Q: The target is mouse RNA-binding protein 12B-A (Rbm12b1): FYVHLKNLSLNTNKRDLRNLFRDTDLTNDQIKFVYKDERRTRYAFVMFKNQKDYNTALGLHKTVLQYRPVLIDPVSR

The starting antibody Fv, with heavy (HC) and light (LC) chains each numbered sequentially, is: VH: QVQLVQSGAEVKKPGASVKVSCKGSGYTFTDYYMHWVRQAPGQRLEWIGEINPYSGDTKYNQKFKGRVTLTVDISASTAYMELSSLRSEDTAVYYCARDEGYFDAFDIWGQGTLVTVSS VL: DVVMTQSPLSLPVTPGEPASISCRSSQSLVYSEGYTYLSWYLQKPGQSPQLLIYKVSNRDSGVPDRFSGSGSGTDFTLKISRVEAEDVGVYYCMQGTHWPYTFGQGTKVEIK

Co-folded model of the target and the binder:
Amino acid sequence: FYVHLKNLSLNTNKRDLRNLFRDTDLTNDQIKFVYKDERRTRYAFVMFKNQKDYNTALGLHKTVLQYRPVLIDPVSR
Amino acid sequence: QVQLVQSGAEVKKPGASVKVSCKGSGYTFTDYYMHWVRQAPGQRLEWIGEINPYSGDTKYNQKFKGRVTLTVDISASTAYMELSSLRSEDTAVYYCARDEGYFDAFDIWGQGTLVTVSS
Amino acid sequence: DVVMTQSPLSLPVTPGEPASISCRSSQSLVYSEGYTYLSWYLQKPGQSPQLLIYKVSNRDSGVPDRFSGSGSGTDFTLKISRVEAEDVGVYYCMQGTHWPYTFGQGTKVEIK
Repeated sequence: FYVHLKNLSLNTNKRDLRNLFRDTDLTNDQIKFVYKDERRTRYAFVMFKNQKDYNTALGLHKTVLQYRPVLIDPVSR
Repeated sequence: QVQLVQSGAEVKKPGASVKVSCKGSGYTFTDYYMHWVRQAPGQRLEWIGEINPYSGDTKYNQKFKGRVTLTVDISASTAYMELSSLRSEDTAVYYCARDEGYFDAFDIWGQGTLVTVSS
Repeated sequence: DVVMTQSPLSLPVTPGEPASISCRSSQSLVYSEGYTYLSWYLQKPGQSPQLLIYKVSNRDSGVPDRFSGSGSGTDFTLKISRVEAEDVGVYYCMQGTHWPYTFGQGTKVEIK
């Protein structure tokens, strides 16, 4: 179960995302920031181990983190 | 209102250095990459490099490697571009530009700084 | 470096008529996540460049809907459905997929 996070602050770290998803059981190895030629982007992928946590995460779409609304989209495929 | 305000025009002799400032306001300075772009008279736009204002990490067009240094002063919300060993072909308008990052495009540009290199 | 080639380089237009500008890259502009980092800028006389279109076809906030972008891979187009007097200036495409970022030569749009 994967979600695509978009519009992240360049300052967002894995601890910030664990706090955003605090109602889920999320560990650092489930979070992957996207880089473009070693440059931080505003994108990340997060894997959830079950449907409940995945649905909880999708429900946080547009939650403000570090002054930016985080866009949270399902990843099918 | 988001703004980038650059320092004023400069006249330099060959072999000198120039340092152009770019003050950002109306946004979180450390959350956007800052780029520098120049335009010589009658020429296309040319990318010089970028800096991450939070980490200080830089990337340079290899054409300028060894002559350009990008820095920031976070407390002043100001970026700087220093170009050394100036030549007449460095005569151009120099722009700072904010990289939106989510769009990967330069959404806000400074007003430009004319640097003239003449003997 | 990725070469960006614009056509035409000069485009005299009559107000109210459509205009079309082509941009071709020497390499594909598709990045590994499938996004294409091609943008369009207008530099009006005496002004800084301003963003019109990002990621091929998305208008920046405040850009009139008479501007549209299209294309894929290496071939891209900016269209103006009805040119207005304030649209005069030099239009540039830029690629942000490959370092260094590179611009086209520019297309000067002017009223004839």

A: All structures and binding outcomes here are computed predictions, not measurements.

Q: Would HC F103Y/D104W count as an affinity-maturing change?

A: No, it erodes predicted affinity. In CDR-H3, F103 has no stable target contact, but D104 forms a salt bridge with target R39. Tryptophan removes that charge and adds bulk, a plausible cause, though the new complex is too uncertain to interpret.

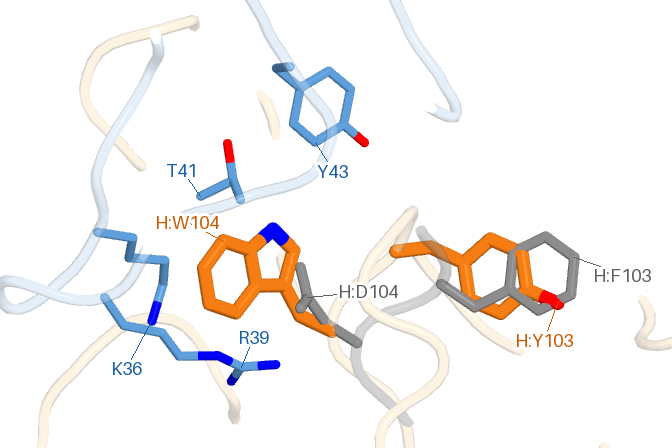
HC F103Y/D104W near target K36, R39 and Y43, with old side chains gray, new ones orange and target residues blue. In every panel, a dashed line is a polar contact in that particular model; the text counts only contacts that most of the models share.

Q: What is the net effect of HC Y102W/F103G on binding?

A: A large predicted loss. HC Y102 lies against target K6, N7 and Y43, and its backbone hydrogen-bonds to Y43. A bigger ring beside a flexible glycine may unsettle this part of CDR-H3, but no reliable pose emerges to confirm that.

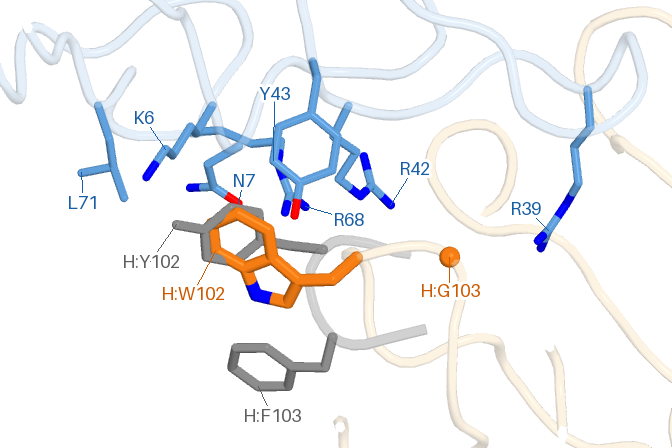
HC Y102W/F103G near target K6, N7 and Y43.

Q: How does HC F103Y/D104E look for binding?

A: Poor; modelled binding deteriorates, so the start remains the running best. Glutamate keeps the charge facing target R39 but reaches farther. Charge alone may be insufficient, although the pose is uncertain and F103Y could share the blame.

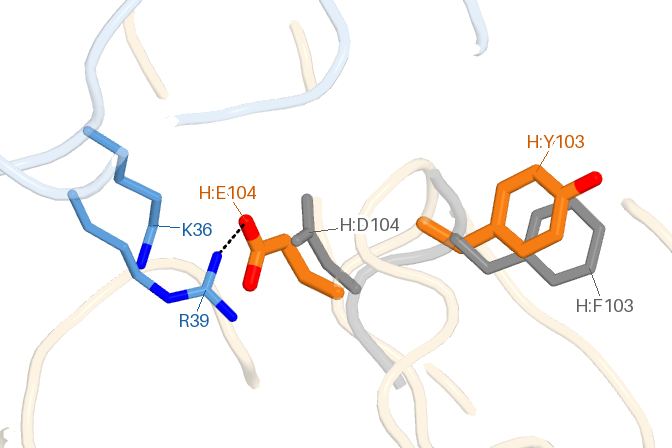
HC F103Y/D104E near target K36 and R39.

Q: Is binding lost with HC Y54S/D57Y?

A: No, a gain is predicted, and this becomes the running best. In CDR-H2, serine gives up most of Y54's contact with target N11, while Y57 packs against target E38 and R39, where aspartate had no lasting contact. Replacing an acid near E38 with a ring plausibly adds packing and eases repulsion. Meanwhile, LC Y37 loses its contact with target K36, and LC W99 with target D37.

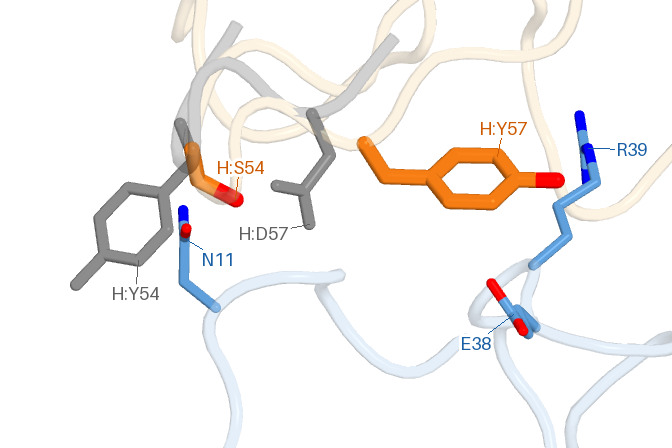
HC Y54S/D57Y near target N11, E38 and R39.

Q: Would LC K55G/W99Y mature affinity?

A: No, predicted affinity stays about flat, and the pair is not kept. Glycine in CDR-L2 removes a hydrogen bond to target Y43. In CDR-L3, tyrosine trades tryptophan's contacts with target D37 and R39 for packing against K36. HC D104 gains a salt bridge to target K36 while HC E100 loses its bridge to target R68, so the changes may cancel.

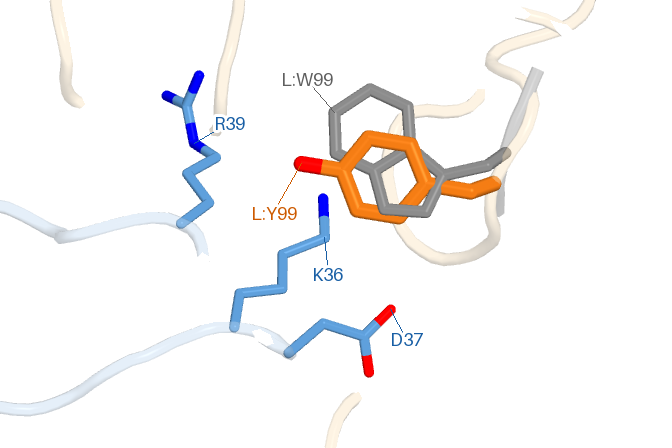
LC W99Y near target K36, D37 and R39.

Q: What is the net effect of altering the running best with HC S54Y/Y57D/F103S?

A: A net loss in predicted binding. Restoring the original CDR-H2 recovers packing with target N11 but gives up Y57's contact with target E38 and R39. HC 103 has no steady partner before or after, so the reversal may be explanation enough.

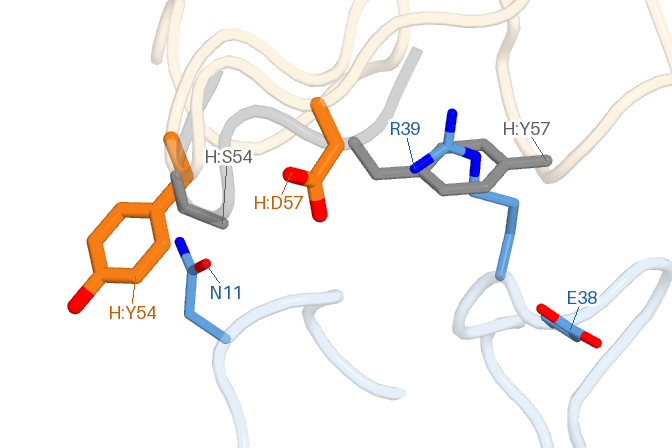
HC S54Y/Y57D near target N11, E38 and R39.

Q: How does HC S54Y/Y57D/F103G look?

A: Very poor; computed binding falls sharply, and the antibody cannot be placed confidently. Only glycine at HC 103 distinguishes this from the previous design. Since F103 holds no target residue steadily, the extra damage may come from loosening CDR-H3.

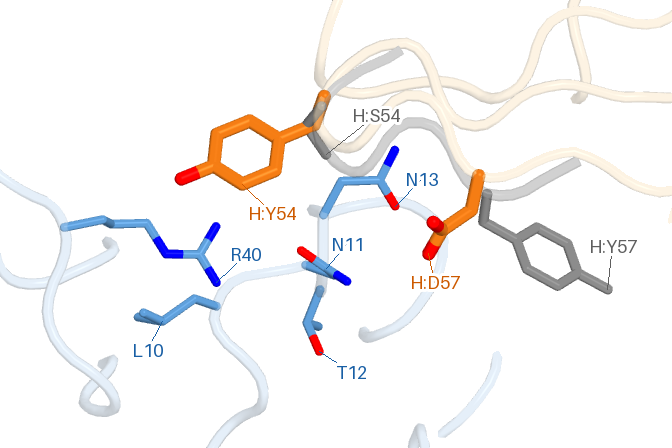
HC S54Y/Y57D, with the old binder laid onto the new pose, near target L10, N11 and R40.

Q: Is binding lost with HC S54Y/Y57D/F103Y?

A: Yes, predicted binding declines. HC 57 again lets go of target E38 and R39, and HC Y103 finds no stable partner, though HC D104 gains a salt bridge to target K36. This design is simply the start plus F103Y and has a defined pose, suggesting that replacing D104 caused the uncertainty in the earlier F103Y designs.

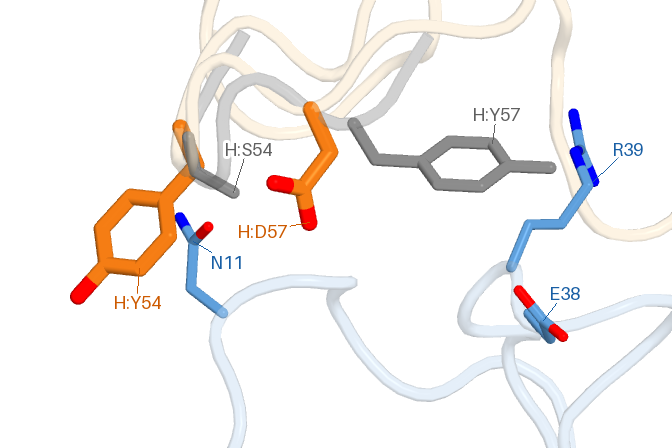
HC S54Y/Y57D beside target N11, E38 and R39.

Q: Would HC S54Y/Y57D/F103D be affinity-maturing?

A: No, it erodes expected affinity, leaving HC Y54S/D57Y as the running best. The new acid at HC 103 forms no salt bridge despite the basic site. Its neighbours Y102 and D104 gain contacts with target R42 and K36 respectively, apparently too little to offset losing the ring at HC 57.

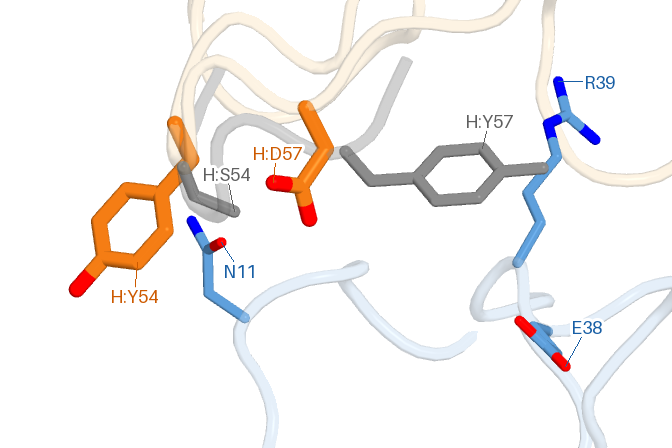
HC S54Y/Y57D with target N11, E38 and R39.

Q: What is the net effect of HC T28Y/Y57W with LC K55G?

A: A net gain in predicted binding, and all three carry forward. In CDR-H1, Y28 rests against target Y67, which threonine only grazed. HC W57 keeps the packing with target E38 and R39, using a broader ring. HC Y102 gains contacts with target N7 and R42, while LC 55 loses its hydrogen bond to target Y43 and HC E100 its bridge to target R68. Added aromatic surface probably helps, but no substitution is isolated.

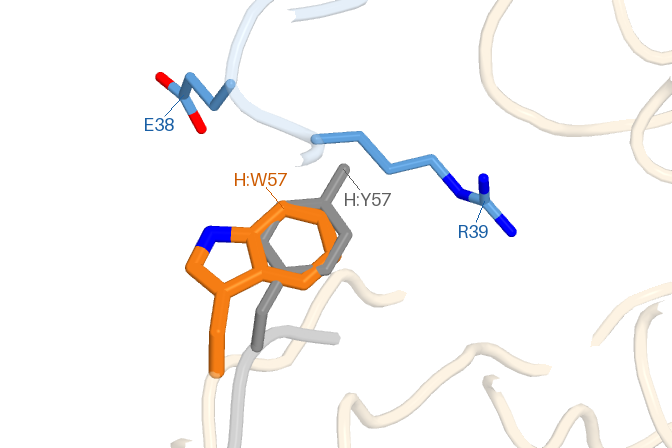
HC Y57W near target E38 and R39.

Q: How does HC F103Y with LC W99Y look?

A: Unremarkable, with modelled binding essentially unchanged, so the running best stands. HC 103 still lacks a steady contact, and the smaller LC Y99 only brushes target D37 and R39, where tryptophan packed. New hydrogen bonds, including HC S54 to the target L10 backbone and LC Y101 to target K36, may compensate.

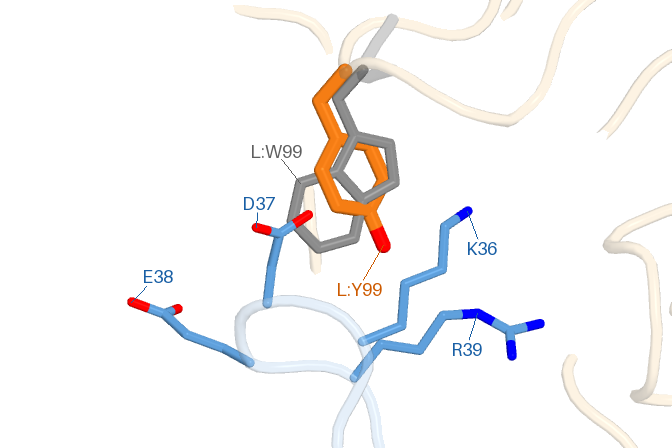
LC W99Y near target K36, D37, E38 and R39.

Q: Is binding lost with LC Y35N/S39N/W99Y?

A: No, predicted binding improves, making this the running best. In CDR-L1, N35 drops a glancing contact with target Y43, and position 39 has no stable contact either way. LC Y99 again loosens the packing against target D37 and R39, and HC S54 again bonds to the target L10 backbone. Both also happen in the previous design, so the contacts do not explain the gain. The CDR-L1 substitutions may act indirectly.

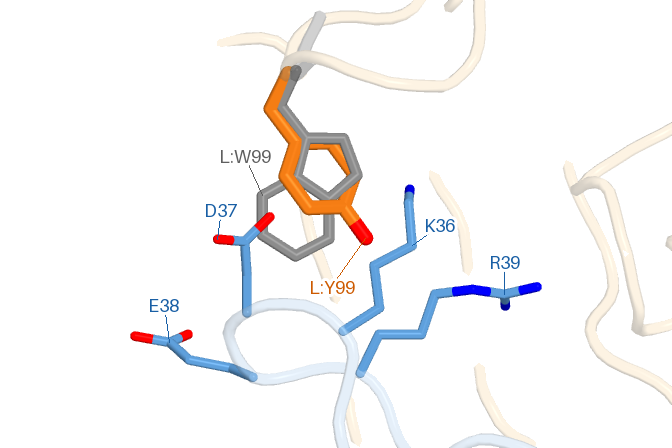
LC W99Y beside target K36, D37, E38 and R39.

Q: Would HC K59N/E100W mature affinity?

A: No, computed affinity erodes, and neither is kept. In CDR-H2, N59 loses lysine's faint contact with target E38, and perhaps some charge attraction. In CDR-H3, W100 retains the backbone hydrogen bond to target R42 but replaces an acid with bulk at a basic site. HC S54 and Y102 also lose hydrogen bonds to the target backbone, suggesting a wider disturbance.

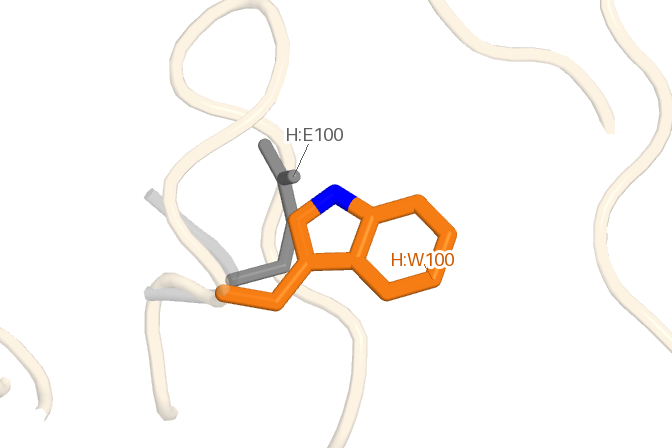
Close-up of HC E100W.

Q: What is the net effect of HC D31V?

A: A large loss in predicted binding, so D31 stays. This CDR-H1 aspartate forms salt bridges with target R42 and R68 and hydrogen-bonds to target S9 and the L10 backbone. Valine preserves the packing and the bond from its own backbone to R42, but none of those polar side-chain interactions. As a lone substitution, it points strongly to the carboxylate's importance.

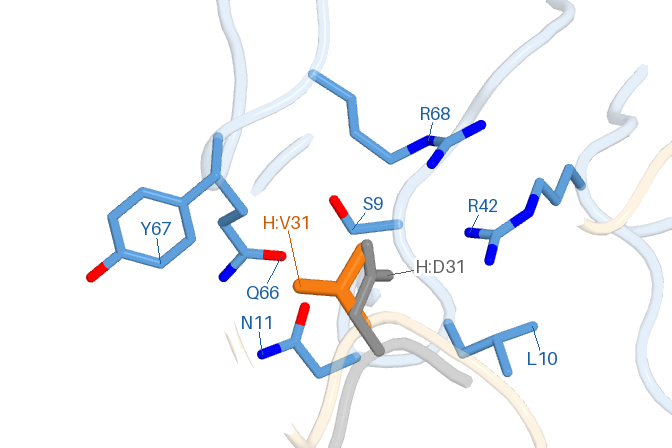
HC D31V near target S9, L10, R42 and R68.

Q: Which design is best overall?

A: The one carrying HC T28Y/Y54S/D57W and LC Y35N/S39N/K55G/W99Y. It is predicted to bind far better than the start, with moderate confidence in the interface.

Its sequence is: VH: QVQLVQSGAEVKKPGASVKVSCKGSGYYFTDYYMHWVRQAPGQRLEWIGEINPSSGWTKYNQKFKGRVTLTVDISASTAYMELSSLRSEDTAVYYCARDEGYFDAFDIWGQGTLVTVSS VL: DVVMTQSPLSLPVTPGEPASISCRSSQSLVYSEGNTYLNWYLQKPGQSPQLLIYGVSNRDSGVPDRFSGSGSGTDFTLKISRVEAEDVGVYYCMQGTHYPYTFGQGTKVEIK

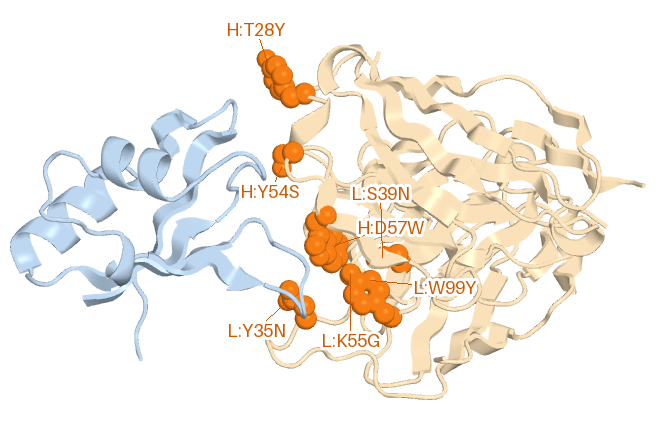
The final complex, with the target pale blue, the binder pale orange and side chains that differ from the start as orange spheres.

Q: What does this target want from a binder?

A: The predictions favor acids facing its basic side chains. The clearest case is HC D31, between target R42 and R68. HC E50, D99 and D104 surround target R39, with D104 also reaching K36, although E50 and D99 are supported by contacts alone.

Around those charges, they favor aromatic packing: tyrosine or tryptophan at HC 57 against target E38 and R39, and tyrosine at HC 28 against target Y67, each introduced alongside other substitutions. Retained tyrosines fill out the interface, with HC Y33 on target L10 and R39, HC Y102 on target R42 and Y43, and LC Y31 and Y37 on target K36. Smaller side chains are accommodated at HC 54 and LC 35, 55 and 99.

They disfavor trading the HC 31 acid for valine and putting glycine at HC 103, where loop shape seems to matter even without direct contact. Designs that return HC 57 to aspartate, lengthen HC D104 or put tryptophan at HC 100, 102 or 104 also fare worse, though accompanying substitutions may contribute.